# Designing a minibinder for an ArpU family regulator

The target is the ArpU family phage packaging/lysis transcriptional regulator from Macrococcus, or possibly one domain of it.

Target sequence: MKEFNDDLLLNVKMTRKNMIKCLKRYRKLDELCLFTNEMRVTSSYSEKIVTQNYGLNKLEKVVDKNIKREQLLKERENLKKDISESFNILDEEERFIIENKFLKKYTESDISLYMDLHIGKTKYYDIKNSALMKMAIFLGLEVYESL

Starting binder: SDDDLELLAEALTEILQLMLKRNQRLLARSRDPEDRARFQRQIEANQAILAIAAPGTAESILAAVVAFHASVAQAREDDRRARRRRRRRDDDD

The two are predicted to dock like this:
């Protein structure tokens, strides 16, 4: 039997959860960046109104929203780069599952996905879980058991 | 557990094999000597890490994971340098 010491105890469940959290965060940021772009256009219009008709409190709120927008865009771009690079180590079935389960605007159910791929439920979850683990390791998101 | 170590080893091996295939394709398509040297170094790194992992022990797999993260960081840096060199050439033209 292989010996596994405390320093080498991979937490498989949490490692996959970290990867799922990363994918969901990216999707949420993508949604927020679209909304924030609308706020940027509205904020530019609001800045014109504030300088003409209203007080400095509204200008400070517009500046604060623009700073938050910039931070969200930077985080989104960083995650986009990371996720895109990780797709290079996935095959077509794995990419299809990850994109359609987690990243598309209208995500698909697991059942719909394994029907689309013409594979059984067990094989589908094996592929999905393997893809999540590989992405996590590639991105350095693996975690080990805490003592 | 033994299953957790096996999952880690399998995932790392699959990642490295796919990266190796990708780097080999990039090398075959590249004519620029600096690009070819870069892809060759990445191929050699992929192969070295697979060799580190080969015994399949917990120690060997952890060492391979550490080496893998170092190699990814180095490849990202090398890729950034290559983009800067191309921009300079394009600007000179």
């Amino acid at each position: 039997m292989k010996e596994f010491n405390d320093d080498l105890l991979l937490n498989v469940k949490m490692t996959r959860k970290n990867m799922i959290k990363c994918l969901k965060r990216y999707r949420k940021l993508d949604e927020l960046c679209l909304f924030t772009n609308e706020m940027r256009v509205t904020s530019s219009y609001s800045e014109k109104i504030v300088t003409q008709n209203y007080g400095l409190n509204k200008l400070e709120k517009v500046v604060d929203k623009n700073i938050k927008r910039e931070q969200l865009l930077k985080e989104r771009e960083n995650l986009k780069k990371d996720i895109s690079e990780s797709f290079n180590i996935l095959d077509e079935e794995e990419r299809f599952i990850i994109e359609n389960k987690f990243l598309k605007k209208y995500t698909e159910s697991d059942i719909s996905l394994y029907m689309d791929l013409h594979i059984g439920k067990t094989k589908y979850y094996d592929i999905k879980n393997s893809a999540l683990m590989k992405m996590a390791i590639f991105l350095g998101l693996e975690v080990y058991e805490s003592l | 557990s033994d299953d957790d170590l096996e999952l880690l080893a399998e995932a790392l091996t699959e990642i490295l094999q796919l990266m190796l295939k990708r780097n080999q394709r990039l090398l075959a398509r590249s004519r620029d000597p600096e690009d070819r040297a870069r892809f060759q170094r990445q191929i050699e790194a992929n192969q070295a890490i697979l060799a580190i992992a080969a015994p399949g022990t917990a120690e060997s797999i952890l060492a391979a994971v550490v080496a893998f993260h170092a190699s990814v960081a180095q490849a990202r840096e090398d890729d950034r340098r290559a983009r800067r060199r191309r921009r300079r050439r394009d600007d000179d033209d």

Nothing here is measured; every structure and outcome is a computed prediction.

## The binder's first helix

Does changing binder aspartate 4 to serine and glutamate 14 to arginine tighten or loosen binding? In the incumbent, the best design so far, Asp4 rests on target Val12, and Glu14 forms a salt bridge with target Lys134 close to target Glu94.

Binding is predicted to loosen, so the starting design stays. Ser4 hydrogen-bonds to the backbone of target Leu10, but Arg14 only grazes target Ser130 and Lys134. Losing the salt bridge may outweigh the new bond.

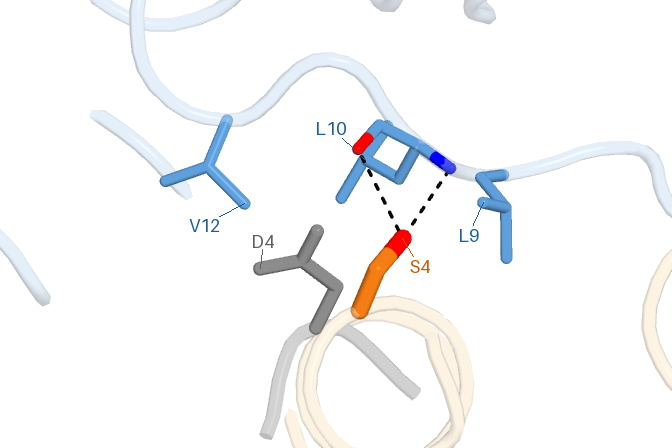
Aspartate 4 to serine near target Leu9, Leu10 and Val12, with the old side chain gray, the new one orange and target residues blue. In every panel, a dashed line is a polar contact in that particular model; the discussion ignores those that don't recur across predictions.

Is there any binding benefit from leucine 7 to valine with methionine 19 to leucine? Leu7 lies against target Val12, and Met19 against target Ile89 and Phe138.

The prediction is no benefit and no harm, and the incumbent stays. Val7 adds target Met133, while Leu19 keeps Ile89 but loses Phe138. Both sites remain hydrophobic, which probably explains the tolerance.

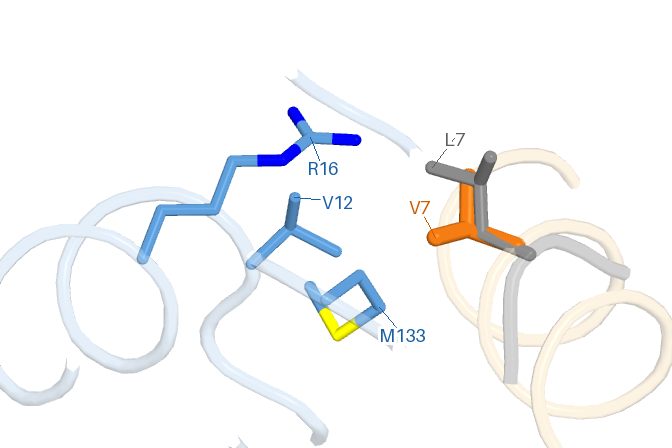
Leucine 7 to valine, with target Val12, Arg16 and Met133.

Should leucine 5 to tyrosine, leucine 7 to phenylalanine and arginine 22 to lysine count as a gain of binding? Leu5 has no lasting target contact, Leu7 touches target Val12, and Arg22 leans on target Asn88.

No, the predicted loss is large. The variant cannot be placed reliably on the target, so no contacts are available to explain it.

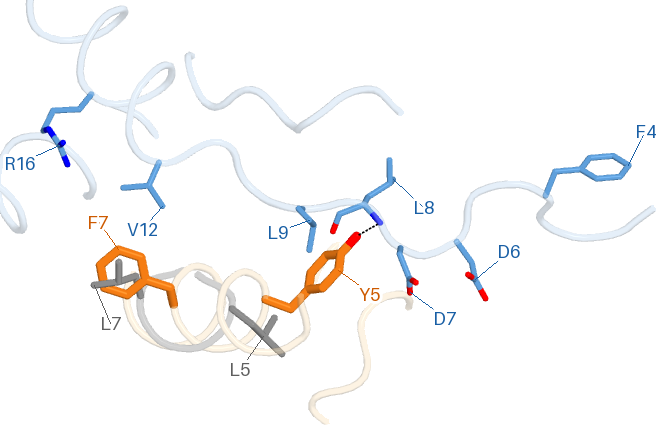
Leucine 7 to phenylalanine and leucine 5 to tyrosine, with target residues including Leu8, Leu9 and Val12.

## Where the first and third helices meet the target

Is binding tighter or looser with methionine 19 to arginine, arginine 22 to isoleucine and leucine 62 to methionine? Met19 covers target Ile89 and Phe138, Arg22 meets target Asn88, and Leu62, on the third helix, meets target Leu8.

It is predicted to be far looser, and the binder docks differently. Arg19 pairs with target Glu142, Ile22 moves onto target Ile89 and Ile137, and Met62 brushes target Leu147. A charge at the hydrophobic position 19 may force the shift.

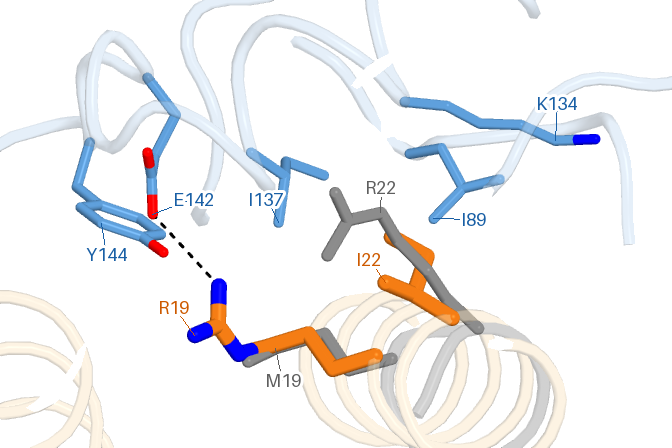
Methionine 19 to arginine and arginine 22 to isoleucine near target Ile89, Ile137 and Glu142, with the old binder overlaid on the new pose.

Does any benefit come from alanine 11 to serine and leucine 62 to histidine? Ala11 lightly touches target Met133, Lys134 and Ile137, while Leu62 sits against target Leu8.

Yes, a benefit is predicted, and this variant becomes the incumbent. Ser11 keeps the same light contacts, and His62 only skims target Leu8. The contacts do not explain the gain, and neither substitution can claim it alone.

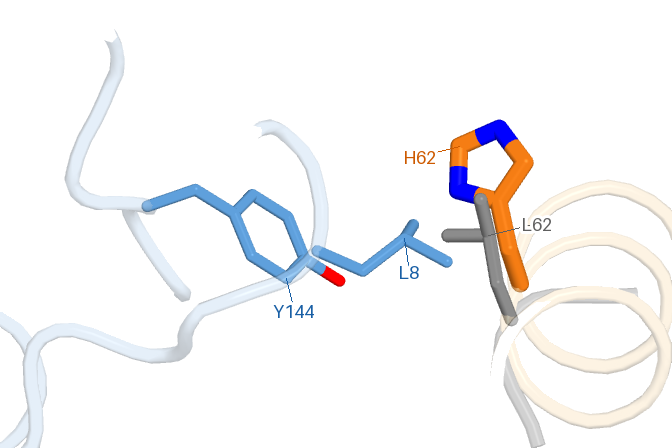
Leucine 62 to histidine, with target Leu8 and Tyr144.

Is leucine 8 to lysine, with arginine 22 to aspartate and phenylalanine 68 to alanine, a gain-of-binding variant? Binder Leu8 touches target Ile137, Arg22 touches target Asn88, and Phe68 covers target Ile137 and Phe138.

No, it is predicted to lose heavily, and no dependable pose emerges. Charging one hydrophobic side chain and truncating another plausibly strips away much of the nonpolar contact.

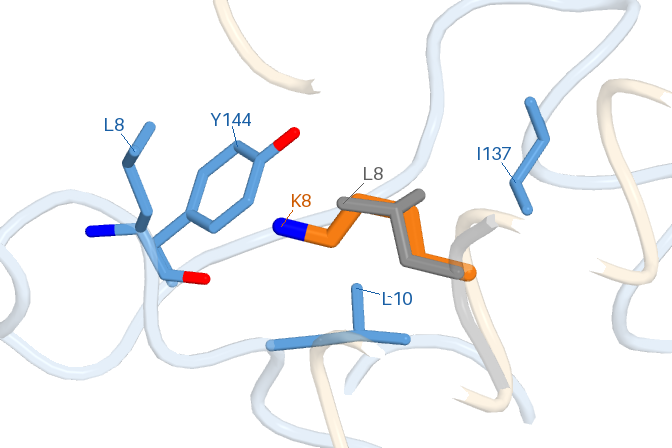
Leucine 8 to lysine, overlaid on the earlier pose, with target Leu8, Leu10, Ile137 and Tyr144.

Do serine 1 to alanine, glutamate 14 to arginine and arginine 76 to leucine strengthen or weaken binding? Ser1 grazes target Leu9, Glu14 pairs with target Lys134, and Arg76 forms salt bridges with target Asp82 and Glu85.

They are predicted to weaken it greatly, leaving the binder's placement uncertain. The likely cause is that both helices give up their charge pairing at once.

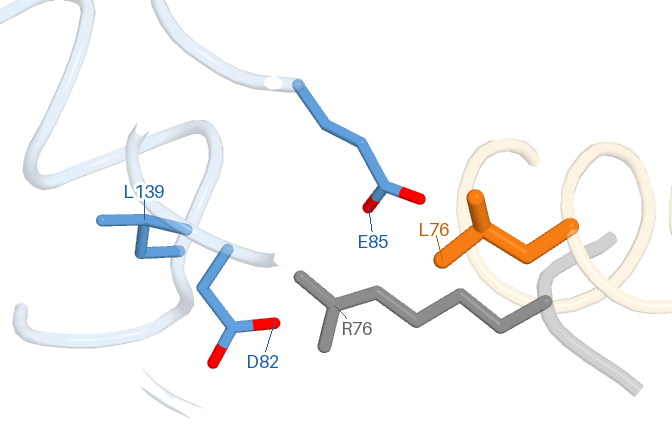
Arginine 76 to leucine, with target Asp82, Glu85 and Leu139.

## Around target Val12, Asn88 and Phe138

Is anything gained from leucine 7 to phenylalanine and arginine 22 to isoleucine? The old residues rest on target Val12 and Asn88, respectively.

Nothing; the pair is a large predicted liability. Phe7 reaches target Ser130 and Met133 as well as Val12, while Ile22 nearly loses Asn88. The ring may be too bulky, or isoleucine a poor partner for a polar amide.

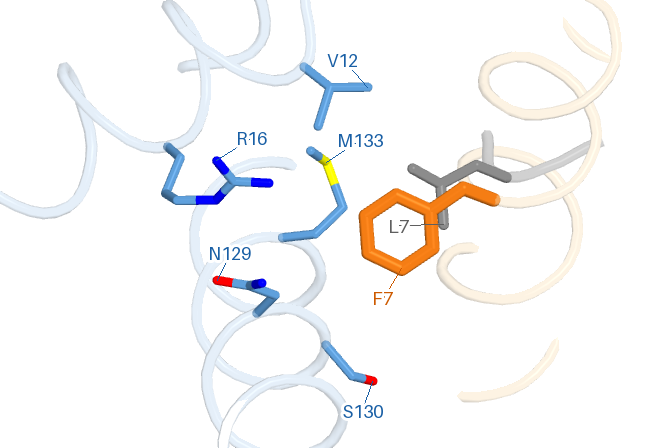
Leucine 7 to phenylalanine, with target residues including Val12, Ser130 and Met133.

Do leucine 18 to methionine, arginine 22 to proline and phenylalanine 68 to tyrosine make a gain-of-binding variant? Leu18 touches target Ile89, Arg22 target Asn88, and Phe68 target Ile137 and Phe138.

No, computed binding falls sharply. Met18 and Tyr68 keep those partners and binder Ile15 picks up Phe138, but Pro22 loses steady contact. Proline is the natural suspect because it lacks the backbone hydrogen that a helix needs.

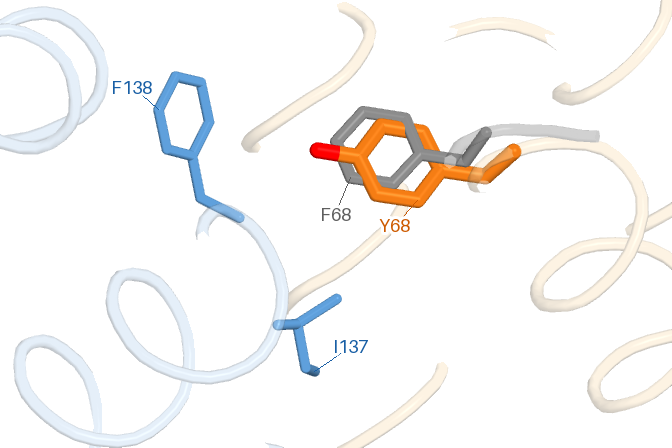
Phenylalanine 68 to tyrosine, with target Ile137 and Phe138.

Does the binder hold more tightly or loosely with leucine 8 to isoleucine and histidine 62 to tyrosine? Binder Leu8 contacts target Ile137, and His62 skims target Leu8.

The model says more loosely. Ile8 trades Ile137 for target Leu10 and Val12, Tyr62 settles on target Tyr144, and binder Ile15 gains target Phe138. These reasonable-looking contacts leave the loss unexplained.

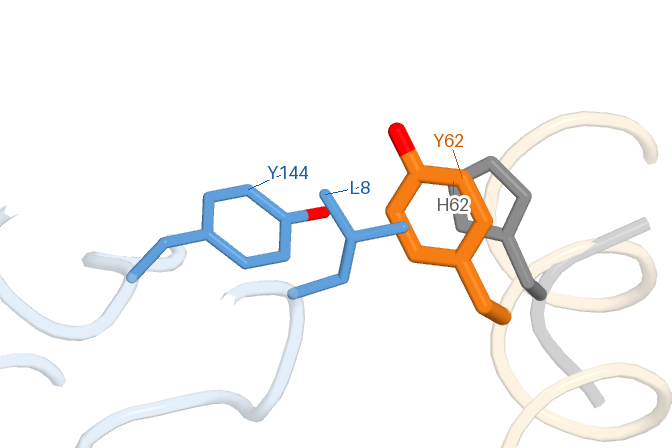
Histidine 62 to tyrosine, with target Leu8 and Tyr144.

Is there a benefit from arginine 22 to leucine and arginine 76 to glutamate? Arg22 lies on target Asn88, and Arg76 pairs with target Asp82 and Glu85.

None; the predicted penalty is large. Leu22 still reaches Asn88, but Glu76 puts a negative charge beside both target acids. Turning attraction into repulsion probably does much of the damage.

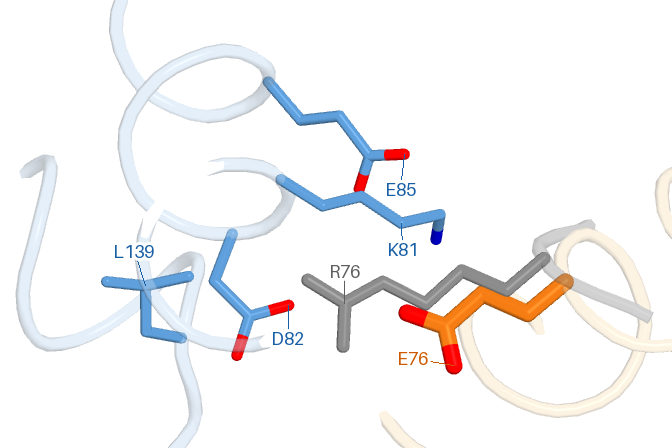
Arginine 76 to glutamate, with target Lys81, Asp82, Glu85 and Leu139.

Should serine 11 to alanine with methionine 19 to lysine be considered a gain? Ser11 brushes target Met133, Lys134 and Ile137, and Met19 rests on target Phe138.

No, predicted binding drops steeply. Ala11 keeps the light contacts, while Lys19 leaves Phe138 for target Ile89. As with arginine, a charge seems ill suited to this oily patch, though undoing the serine may contribute.

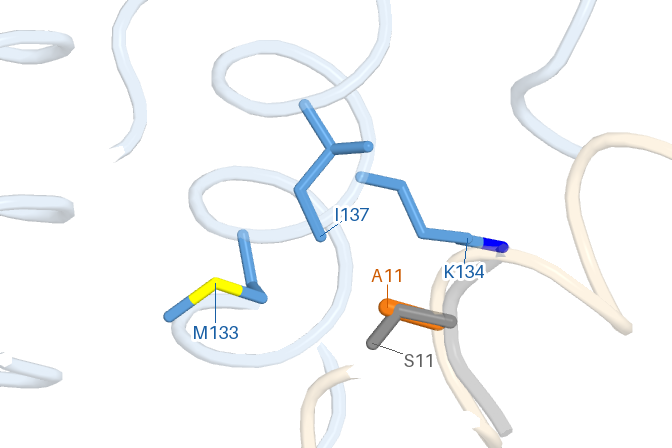
Serine 11 to alanine, with target Met133, Lys134 and Ile137.

## Around target Lys134

Is binding tighter or looser after glutamate 14 to alanine and isoleucine 15 to phenylalanine? Glu14 pairs with target Lys134, and Ile15 nestles among target Ile89, Lys134 and Ile137.

It is predicted to be looser, in a different pose. Ala14 grazes target Met1, and Phe15 lies on target Met1 and Phe4. A missing salt bridge and a larger side chain could together dislodge the helix.

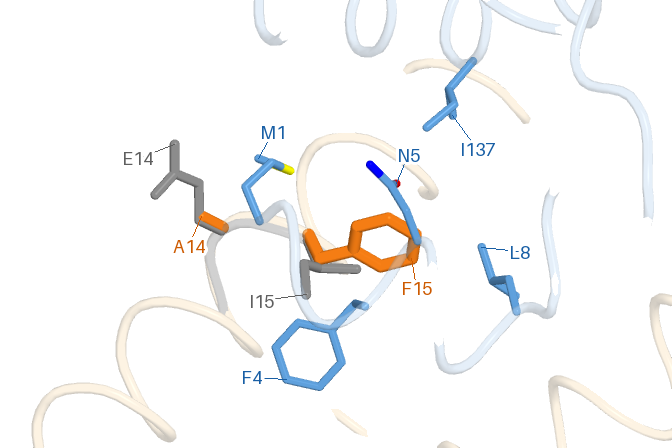
Isoleucine 15 to phenylalanine and glutamate 14 to alanine near target Met1, Phe4 and Ile137, with the old binder overlaid on the new pose.

Does binding benefit from serine 11 to alanine, glutamate 14 to histidine and histidine 62 to arginine? Ser11 lightly touches target Met133, Lys134 and Ile137, Glu14 bridges to Lys134, and His62 skims target Leu8.

No, the combination is a serious predicted liability. Ala11 sits much as serine does, His14 hydrogen-bonds to Lys134, and Arg62 lies on target Tyr144. A hydrogen bond may be a poor replacement for a salt bridge, but the trial also discards both earlier accepted substitutions.

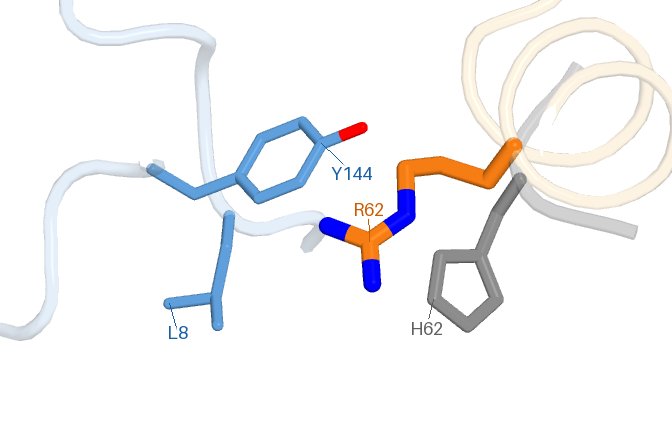
Histidine 62 to arginine, with target Leu8 and Tyr144.

## Along the first helix and across to the third

Is leucine 7 to isoleucine with leucine 18 to glycine a gain-of-binding variant? Leu7 rests on target Val12, and Leu18 on target Ile89.

Yes, it is predicted to gain binding and becomes the incumbent. Ile7 spans target Val12 and Met133, while Gly18 has no steady contact. Isoleucine may fit better, but valine and phenylalanine also reach Met133 in trials that bring no gain. Glycine usually destabilizes helices, so its role is unclear.

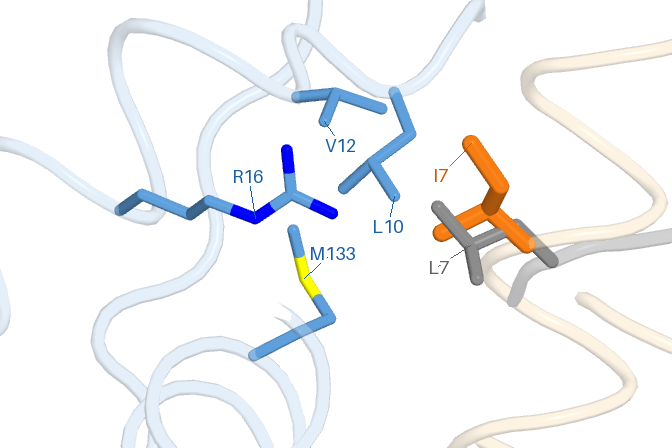
Leucine 7 to isoleucine, with target Leu10, Val12, Arg16 and Met133.

Do aspartate 4 to leucine and arginine 22 to asparagine tighten or loosen the grip? Asp4 touches target Val12 near the like-charged target Glu145, and Arg22 touches target Asn88.

Neither; predicted binding is about the same, and the incumbent stays. Leu4 meets target Leu9, and Asn22 only brushes Asn88. Binder Ile15 gains target Phe138 as Ile7 loses target Met133, so gains and losses may cancel.

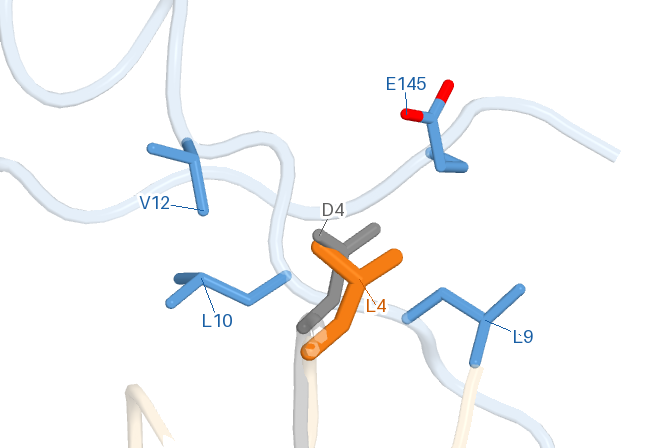
Aspartate 4 to leucine, with target Leu9, Leu10, Val12 and Glu145.

Is there any benefit from aspartate 4 to alanine, leucine 20 to isoleucine and arginine 22 to histidine? Asp4 sits by target Val12 and Glu145, Leu20 has no steady target contact, and Arg22 rests on target Asn88.

Yes, there is a predicted benefit, and this is the new incumbent. Ala4 tucks against target Leu10, Ile20 stays clear of the target, and His22 both packs against and hydrogen-bonds to Asn88. That bond and the removal of an acid near Glu145 may offset two apparent costs: binder Leu8 leaves target Ile137, and binder Arg25 nears target Arg95.

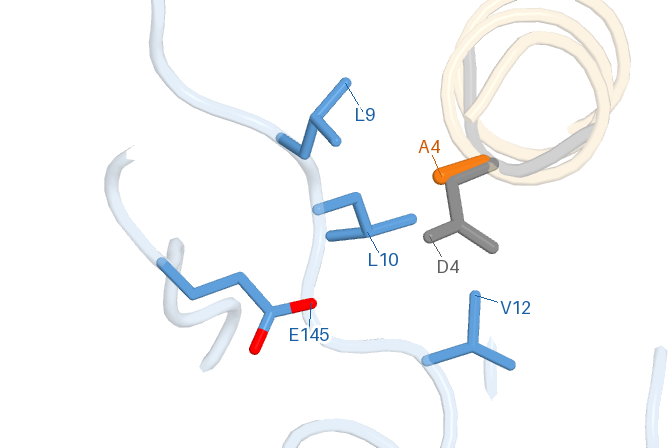
Aspartate 4 to alanine, with target Leu9, Leu10, Val12 and Glu145.

Should glutamate 14 to aspartate, phenylalanine 68 to lysine and histidine 69 to phenylalanine count as a gain? Glu14 pairs with target Lys134, Phe68 lies on target Phe138, and His69 hydrogen-bonds to target Glu142.

No, the predicted loss is large, and no trustworthy pose is found. Shortening the acid, charging the aromatic site and removing the hydrogen-bond donor could each contribute.

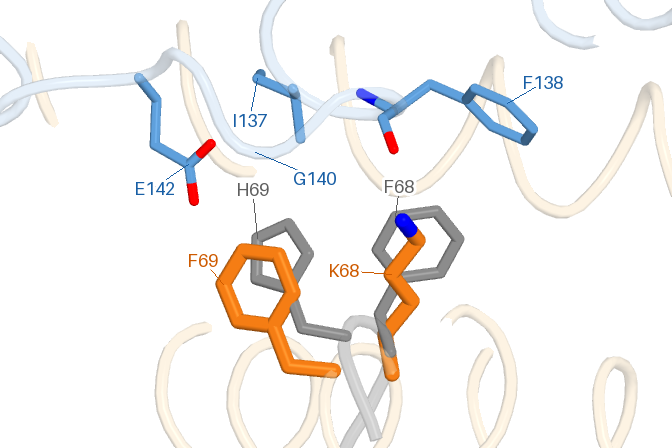
Histidine 69 to phenylalanine and phenylalanine 68 to lysine, overlaid on the earlier pose, with target Ile137, Phe138, Gly140 and Glu142.

## What the target wants from a binder

The best design carries Ala4, Ile7, Ser11, Gly18, Ile20, His22 and His62. It is predicted to bind far better than the starting design, with a confidently modelled interface.

Final binder: SDDALEILAESLTEILQGMIKHNQRLLARSRDPEDRARFQRQIEANQAILAIAAPGTAESIHAAVVAFHASVAQAREDDRRARRRRRRRDDDD

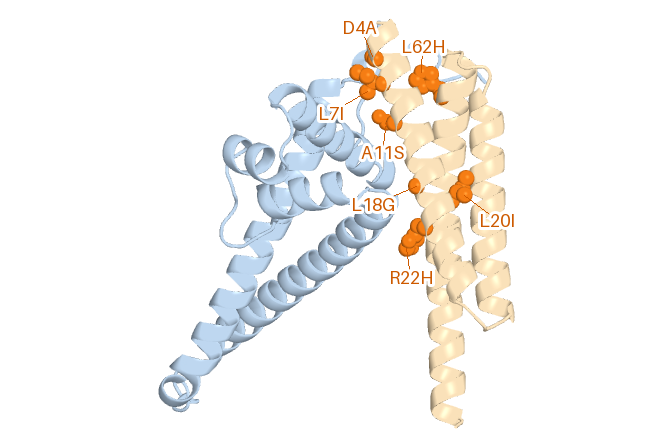
The final complex, with the target pale blue, the binder pale orange and side chains that differ from the start as orange spheres.

The predictions favor a hydrophobic center, with binder Ile15, Met19 and Phe68 covering target Ile89, Ile137 and Phe138; leucine also appears tolerable at 19. Nearer the binder's amino terminus, they favor nonpolar, nonaromatic side chains: Ala4 and Leu8 on target Leu10, and Ile7 on target Val12 and Met133.

Around these, they favor complementary polar partners: binder Glu14 for target Lys134, Arg76 for target Asp82 and Glu85, His69 for target Glu142, and His22 for target Asn88. Ser11, Gly18, Ile20 and His62 come with predicted gains despite making little or no target contact.

They disfavor charges at binder positions 8, 19 and 68, aromatic rings at 7 and 15, proline or aliphatic residues at 22, and replacing Glu14 or Arg76. Every trial combines substitutions, so each of these single-position preferences remains an inference.